# Mutational analysis of a minibinder against a PC4 C-terminal domain-containing protein

The target was a transcriptional coactivator p15 (PC4) C-terminal domain-containing protein from Candidatus Desantisbacteria.

Target sequence: MDIVGKVELNDSSQCVFYVEEFKGKRFGSIRKFVESEAYSGPTKSGVVLSTDGIDELVVLLSGLLKQTGKMEDKEVGRVQVQDGKFIAVNITTYKEEQGLDIREYVDTEDYSGPTKKGVRLPVEAIKDSVGYLKTMKEKLVKA

Starting binder sequence: QEEKEFPLEEVINKIKSLDLSESDKNIIISSLNGYADAVDKRGNDKFTLAQLKQFFKDEGVEVEVKDGKLVLPYDKESIEDYIRKLKNQ

Modelled complex:
């Protein structure tokens, strides 16, 4: 695991941007890590990214940085992963807190909608996230 | 027919009743809270059965409803394997 950057979520968790390898292939990940007395490490709350997926996320998030005024809730865009699966980028408000949600969605005959595979970041972290994604892409293409 | 919804707190309580360590329960609950944020566009902290089945998919936990109440059919080996995989990602 090659860590690119971290966004603090609360006293016991972080969203980590990193590069990893599985079965000889390298890919990017954005994933929630937790810290407690009994366990420190990753959770299933995260997404896996190809170099093309990273490029698309950078475009979507960079577009948010160009906005002036108050950040509005909206669907920002989608990154296609494969048939029946995409990553959606949303600005949403949950219990009066606005956040950036980056999450896997599926569309199958049994279920259509979000999955547990995703992260939610404070909107203040968008700028840092773009920088981390660009660094993640650079590390992947050099491999 | 009307689709039954299950409050987040009810699901948390069912997880807390599993024969697991407190740290393992907290890992599942942390993941569930993130999922609730994504699926609950109205802020009511409720799940449909389909959403709960999707949440537990890939871990071998079969979610059921008996007498109008949520049941997590307990298979200790499957739940322990799920937690091990979660910790080793």
């Amino acid at each position: 695991m090659d860590i690119v950057g971290k966004v603090e979520l609360n006293d016991s968790s972080q969203c980590v941007f990193y590069v990893e390898e599985f079965k000889g292939k390298r890919f990017g990940s954005i994933r929630k890590f937790v810290e407690s007395e009994a366990y420190s490490g990753p959770t299933k709350s995260g997404v896996v990214l190809s170099t093309d997926g990273i490029d698309e996320l950078v475009v979507l998030l960079s577009g948010l940085l160009k906005q002036t005024g108050k950040m509005e809730d909206k669907e920002v865009g989608r990154v296609q992963v494969q048939d029946g699966k995409f990553i959606a980028v949303n600005i949403t408000t949950y219990k009066e807190e606005q956040g950036l949600d980056i999450r896997e969605y599926v569309d199958t005959e049994d279920y259509s909608g979000p999955t547990k595979k995703g992260v939610r970041l404070p909107v203040e972290a968008i700028k840092d996230s773009v920088g981390y994604l660009k660094t993640m892409k650079e590390k992947l293409v050099k491999a | 027919q009307e689709e039954k919804e299950f409050p987040l707190e009810e699901v948390i309580n069912k997880i807390k009743s599993l024969d697991l360590s407190e740290s393992d329960k907290n890992i599942i609950i942390s993941s569930l809270n993130g999922y609730a944020d994504a699926v609950d566009k109205r802020g009511n902290d409720k799940f449909t059965l389909a959403q709960l089945k999707q949440f537990f998919k890939d871990e071998g936990v079969e979610v059921e409803v008996k007498d109008g109440k949520l049941v997590l059919p307990y298979d200790k080996e499957s739940i322990e394997d799920y937690i091990r995989k979660l910790k080793n990602q």

All structures and outcomes described here are computational predictions, and none has been checked by experiment.

## 1. Y35F

Y35F, in the binder's second helix, scored level with the starting design, which remained the lead. Neither sequence could be placed reliably on the target, so the comparison said little about the hydroxyl that was removed.

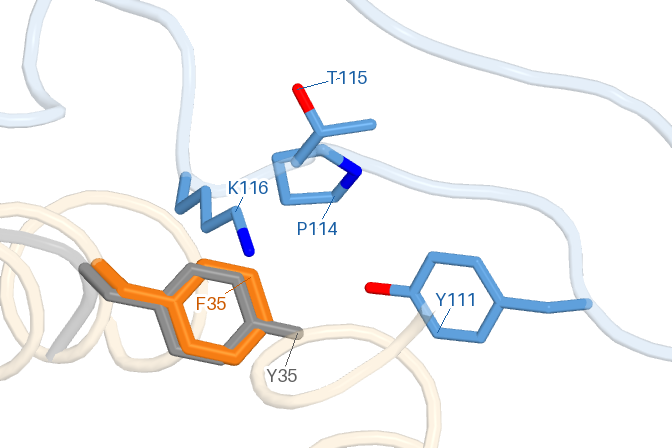
Y35F near target Y111, P114, T115 and K116, with the old side chain in gray, the new one in orange and target residues in blue. The close-ups each come from a single predicted structure, whose polar contacts are dashed; a bond that most other predictions lack is treated as absent in the text.

## 2. F55E

F55E, in the third helix, scored below the starting design and was dropped. The binding mode was uncertain before and after, leaving no contacts to explain the cost of exchanging an aromatic ring for a charge.

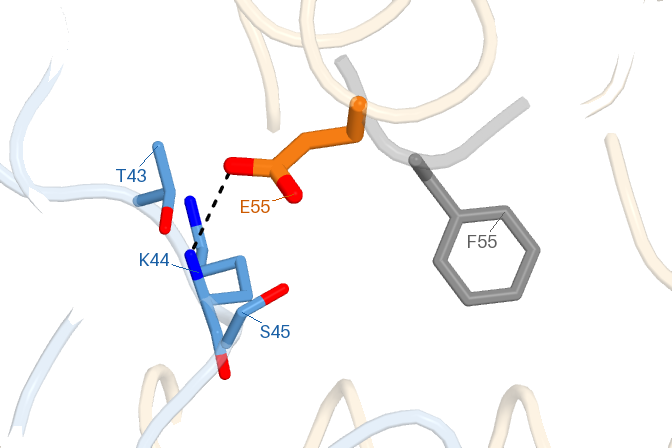
F55E beside target T43, K44 and S45, with the old binder laid onto the new pose.

## 3. D37E

D37E, in the second helix, was superior by the score and became the current lead. The binder now had a well-defined position, with E37 resting against target Y94 and R120. The extra methylene probably helped the side chain reach them while keeping a negative charge near the arginine.

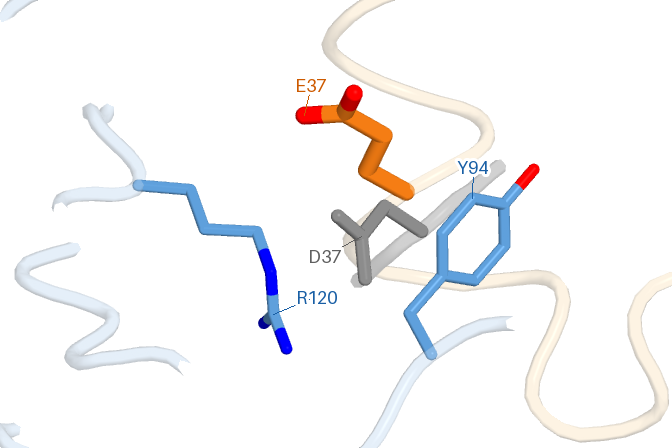
D37E with target Y94 and R120.

## 4. G34A+E59D

G34A+E59D tied with the current lead and was not retained. In the second helix, A34 grazed target S45 as well as R103, which glycine had already brushed. The shorter loop residue D59 preserved the salt bridges to target K44 and K116 but no longer lay against K44, and binder L86 lost contact with target P42. Charge seemed to matter more than length at position 59.

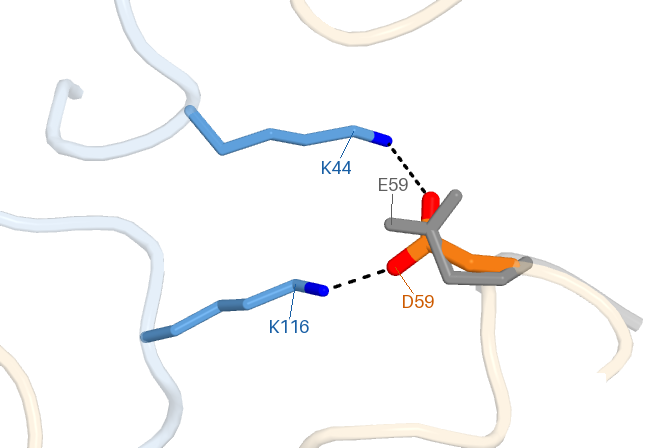
E59D with target K44 and K116.

## 5. D45Y+K87N

D45Y+K87N scored far below the current lead. Binder loop residue D45 had formed a salt bridge with target K95, and K87, in the fourth helix, had leaned on target Y39. The variant had no dependable placement. Losing either the acid or lysine's long aliphatic stem could have been responsible.

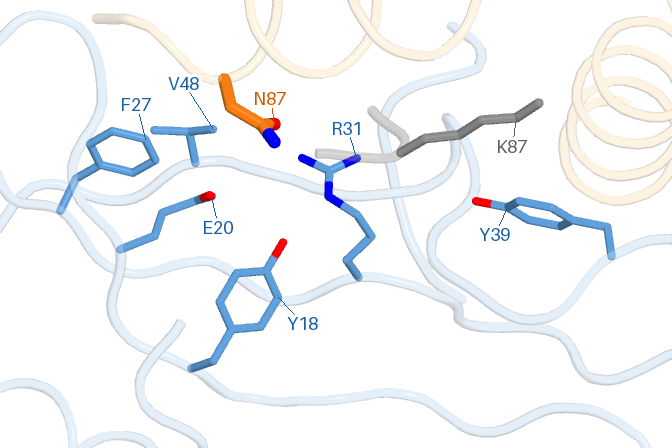
K87N among target Y18, E20, F27, R31, Y39 and V48, with the variant laid onto the earlier design's pose.

## 6. Y35Q

Y35Q was inferior to the current lead by the score. Binder Y35 had hydrogen-bonded to target Y111 and lain against T115 and K116, whereas the glutamine variant could not be positioned with confidence. A flexible amide was presumably a poor substitute for the broad ring.

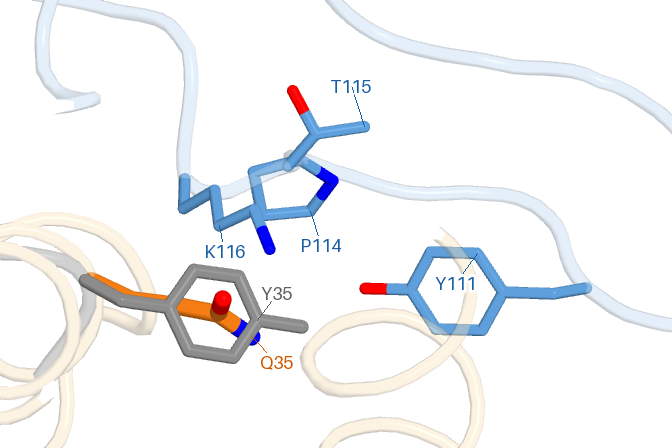
Y35Q with target Y111, P114, T115 and K116.

## 7. Q89E

Q89E, at the binder's C-terminus, left the score essentially unchanged and was not kept. Glutamine had hydrogen-bonded to target R31, while glutamate made no lasting contact, suggesting that this terminal bond contributed little.

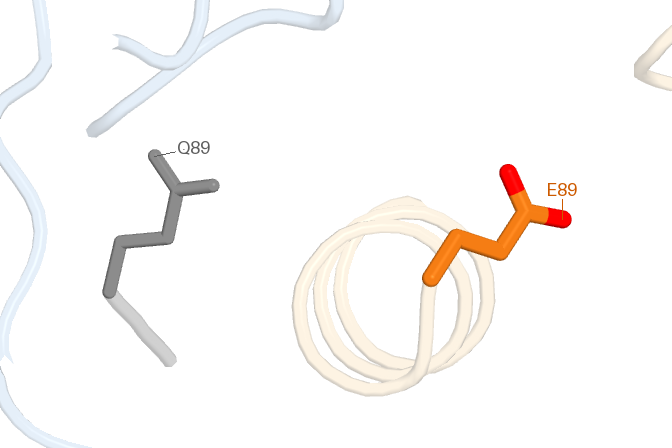
Q89E with the old binder laid onto the new pose and no target residue close enough to be drawn.

## 8. E37D+K87R

With E37D+K87R, the design scored below the current lead. Binder E37 had touched target Y94 and R120, and K87 had touched Y39, but the placement now became uncertain again. Reversing D37E could account for this, although the effect of arginine was not separated.

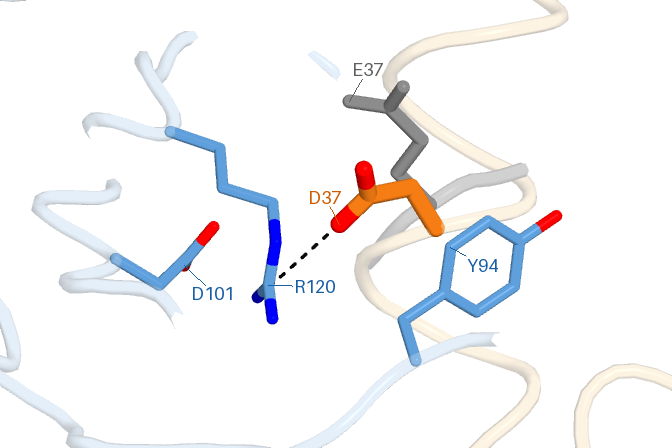
E37D with target Y94, D101 and R120.

## 9. D40E+Y82L

D40E+Y82L proved inferior by the score. Binder loop position 40 only skimmed target Y94 with either acid. In the fourth helix, L82 failed to keep tyrosine's contact with target K44, and binder L86 lost P42 and T43. These losses pointed tentatively to the missing ring, though neither mutation was tried alone.

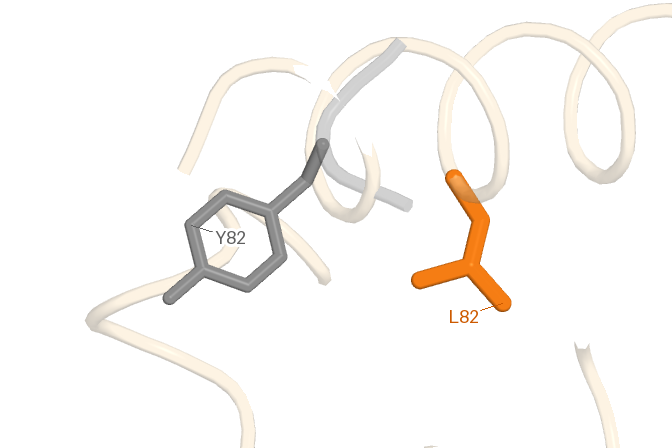
Y82L with the old binder laid onto the new pose and no target residue close enough to be drawn.

## 10. S31D

S31D, in the second helix, scored far above the current lead and replaced it, carrying E37 forward. Serine had rested on target K44 and hydrogen-bonded to its backbone. Aspartate kept these interactions and added hydrogen bonds to T43, S45 and the S45 backbone, while binder S30 gained a backbone hydrogen bond with target K32. A carboxylate appeared well suited to this loop, where hydroxyl and backbone amide donors lie close together.

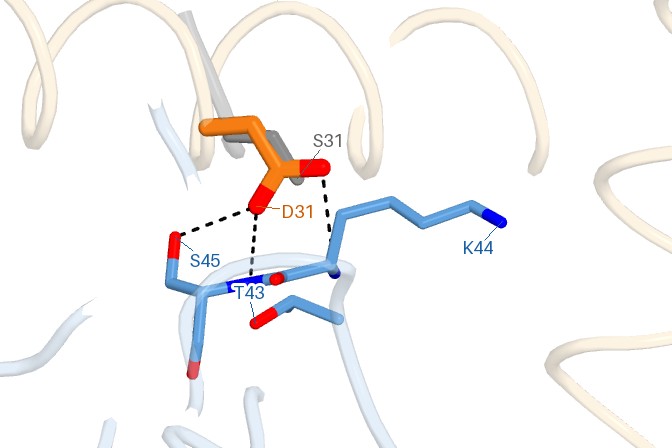
S31D with target T43, K44 and S45.

## 11. Q54V

Q54V, in the third helix, scored below the new lead. Valine retained glutamine's contact with target Y111 and added T115, and binder Y35 gained a hydrogen bond to the backbone of target P114. The contacts did not explain the decline; valine's low helix propensity may have contributed.

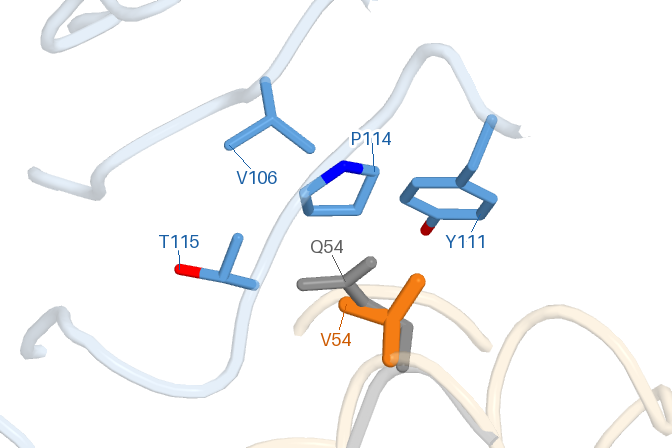
Q54V with target V106, Y111, P114 and T115.

## 12. G34E

G34E was greatly inferior by the score. Where glycine had only brushed target K32 and R103, glutamate formed salt bridges with both, pressed against S45 and V119, and hydrogen-bonded to the R120 backbone. Binder E37 also gained a salt bridge with R120. However, the new acid lay near target D101, and binder S30 lost its backbone hydrogen bond with K32. Crowding and charge repulsion plausibly outweighed the gains at a site that had accommodated alanine.

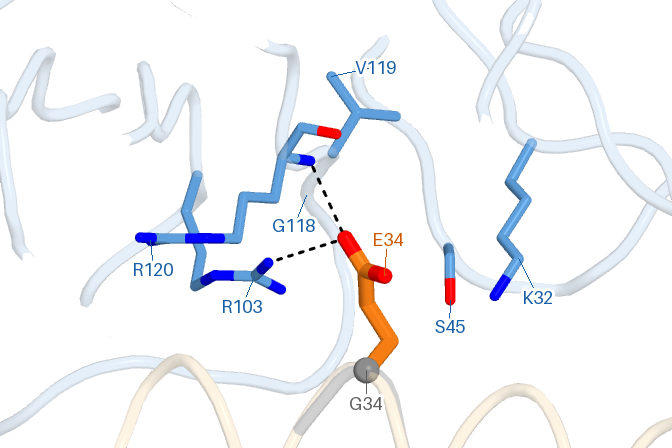
G34E with target K32, S45, R103, G118, V119 and R120.

## 13. E37Y

E37Y also scored far below the current lead. Tyrosine met the same target residues as glutamate, Y94 and R120, and binder G34 gained a backbone hydrogen bond with target R103. The contacts offered no clear cause, but together with the aspartate results, the decline suggested that position 37 needed both reach and negative charge.

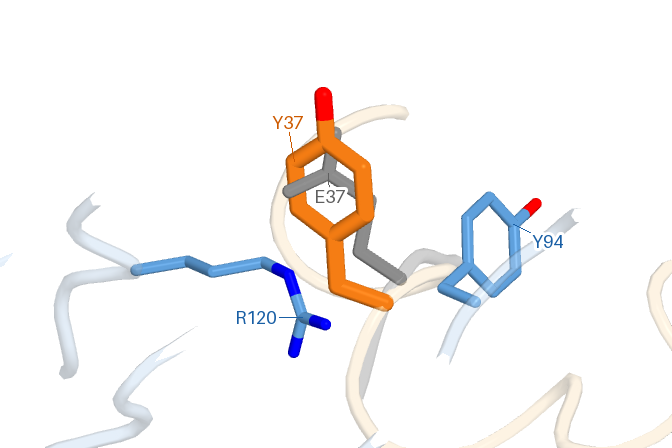
E37Y with target Y94 and R120.

## 14. Y35H

By the score, Y35H was markedly inferior to the current lead. Histidine still lay against target T115 and K116, but the hydrogen bond to Y111 disappeared, as did the contact between binder V39 and target P114. The smaller, more polar ring may have covered this surface less well.

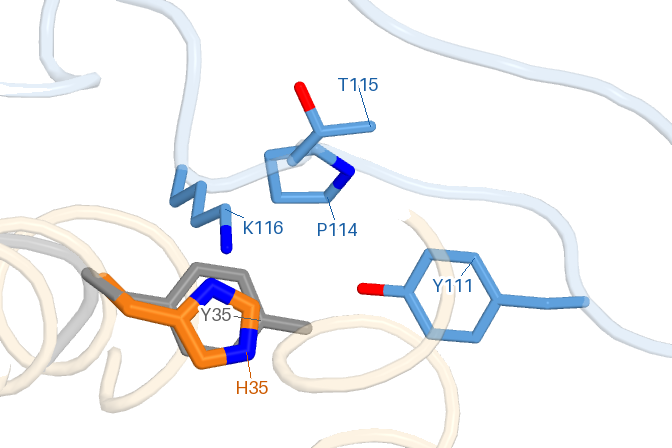
Y35H with target Y111, P114, T115 and K116.

## 15. E37Y+L86Y

E37Y+L86Y scored well below the current lead. Binder Y37 again met target Y94 and R120. In the fourth helix, Y86 retained leucine's contacts with target P42 and K44 but lost T43. Since E37Y alone had caused a large decline, no separate penalty could be assigned to L86Y.

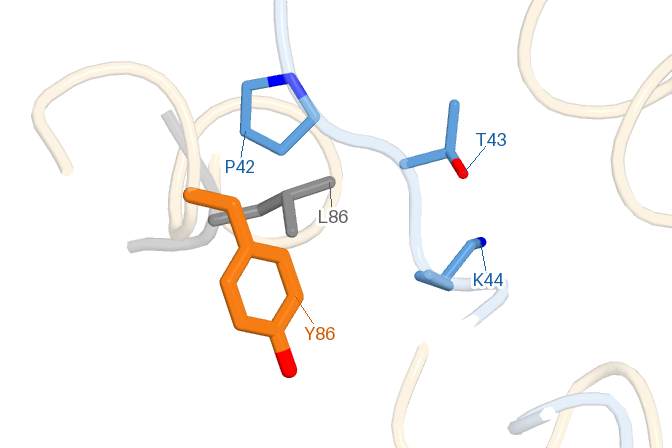
L86Y with target P42, T43 and K44.

## 16. D31E+Y35F

D31E+Y35F scored about the same as the current lead, which was retained. Binder E31 touched target T43 and K44 and kept the K44 backbone hydrogen bond, but lost the bonds to T43 and S45. F35 stayed against target T115 and K116 without bonding to Y111, and binder V39 lost target P114.

Y35H had incurred the same losses around position 35, so ring size or hydrophobicity probably mattered more than the hydroxyl. Likewise, an acid at position 31 may have mattered more than its exact hydrogen bonds, although the paired mutations could have offset each other.

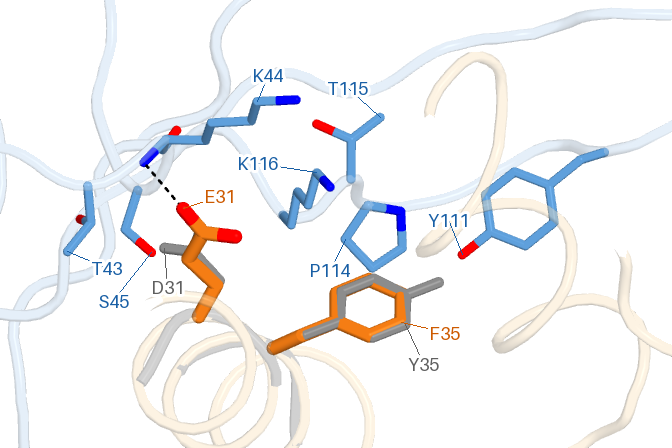
D31E+Y35F with target T43, K44, S45, Y111, P114, T115 and K116.

## 17. N26E+K41R

N26E+K41R scored above the current lead, and both mutations were carried forward. In the second helix, N26 had only grazed target S36 and A38, whereas E26 hydrogen-bonded to S36. Loop residue K41 had lacked a stable partner, whereas R41 rested on target T92 and hydrogen-bonded to Y105. Binder D40 lost its contact with target Y94. Glutamate's reach and arginine's broad guanidinium group could each have helped, but their contributions were not isolated.

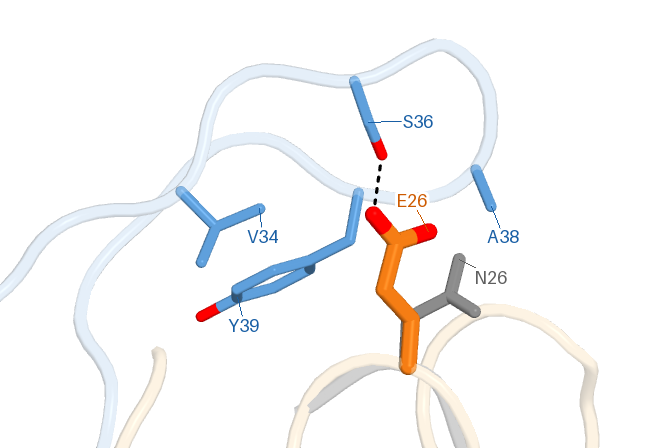
N26E with target V34, S36, A38 and Y39.

## 18. S23A+Y35F

S23A+Y35F was inferior by the score and was discarded. In the second helix, A23 kept serine's contact with target Y39 and added A38. F35 again lay against target T115 and K116 without the Y111 hydrogen bond. Binder D58 gained a salt bridge with target K117, while L86 lost P42. Earlier designs containing Y35F had scored level with their leads, which cast suspicion on S23A, but the changed background left the cause unresolved.

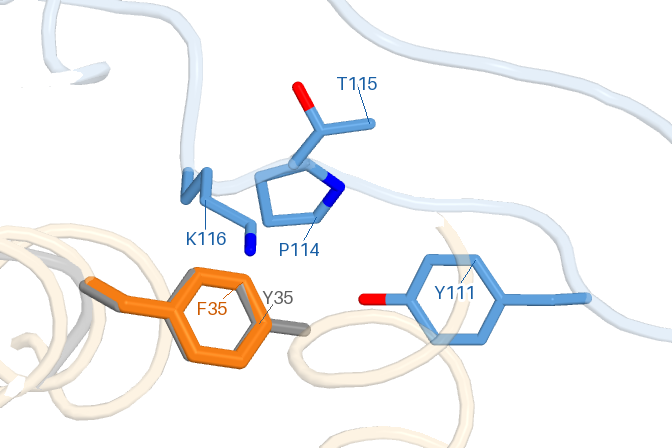
Y35F with target Y111, P114, T115 and K116.

## The final design and the target's preferences

Design 17 was the best overall. It combined N26E+S31D+D37E+K41R, scored far above the starting design and had a confidently predicted interface.

Final binder sequence: QEEKEFPLEEVINKIKSLDLSESDKEIIISDLNGYAEAVDRRGNDKFTLAQLKQFFKDEGVEVEVKDGKLVLPYDKESIEDYIRKLKNQ

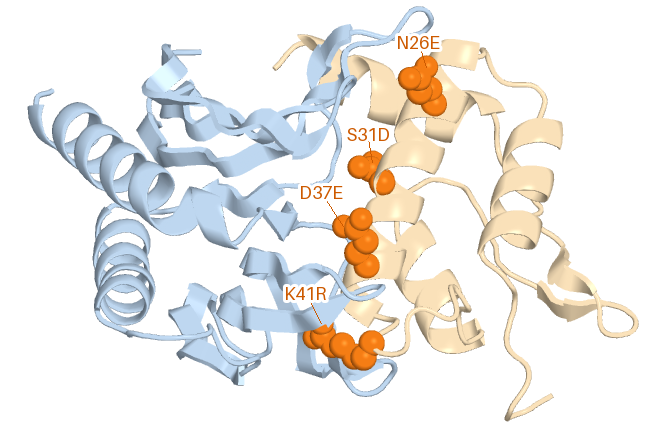
The final complex, with the target in pale blue, the binder in pale orange and side chains that differ from the start as orange spheres.

The predictions favored an interface built around the binder's second helix. The clearest preferences were an acid at position 31 facing the target's T43–S45 loop, glutamate at 37 against Y94 and R120, and a large aromatic ring at 35 against T115 and K116. Position 34 suited a very small residue. E26 and R41 were favored as a pair, hydrogen-bonding to target S36 and Y105, respectively.

Around this center, the modelled binder set acids at 45 against target K95 and at 59 against K44 and K116. Binder Q54 met target Y111, and F55 met K116. Binder Y82 and L86 covered the target's P42–K44 segment, while S23, I27 and K87 lay against Y39. Most of these supporting roles were not tested individually.

The predictions disfavored glutamate at 34 or 55, glutamine or histidine at 35, aspartate or tyrosine at 37, and valine at 54. Additional contacts did not by themselves improve predicted binding, and even new salt bridges appeared unable to offset placing a bulky acid near target D101.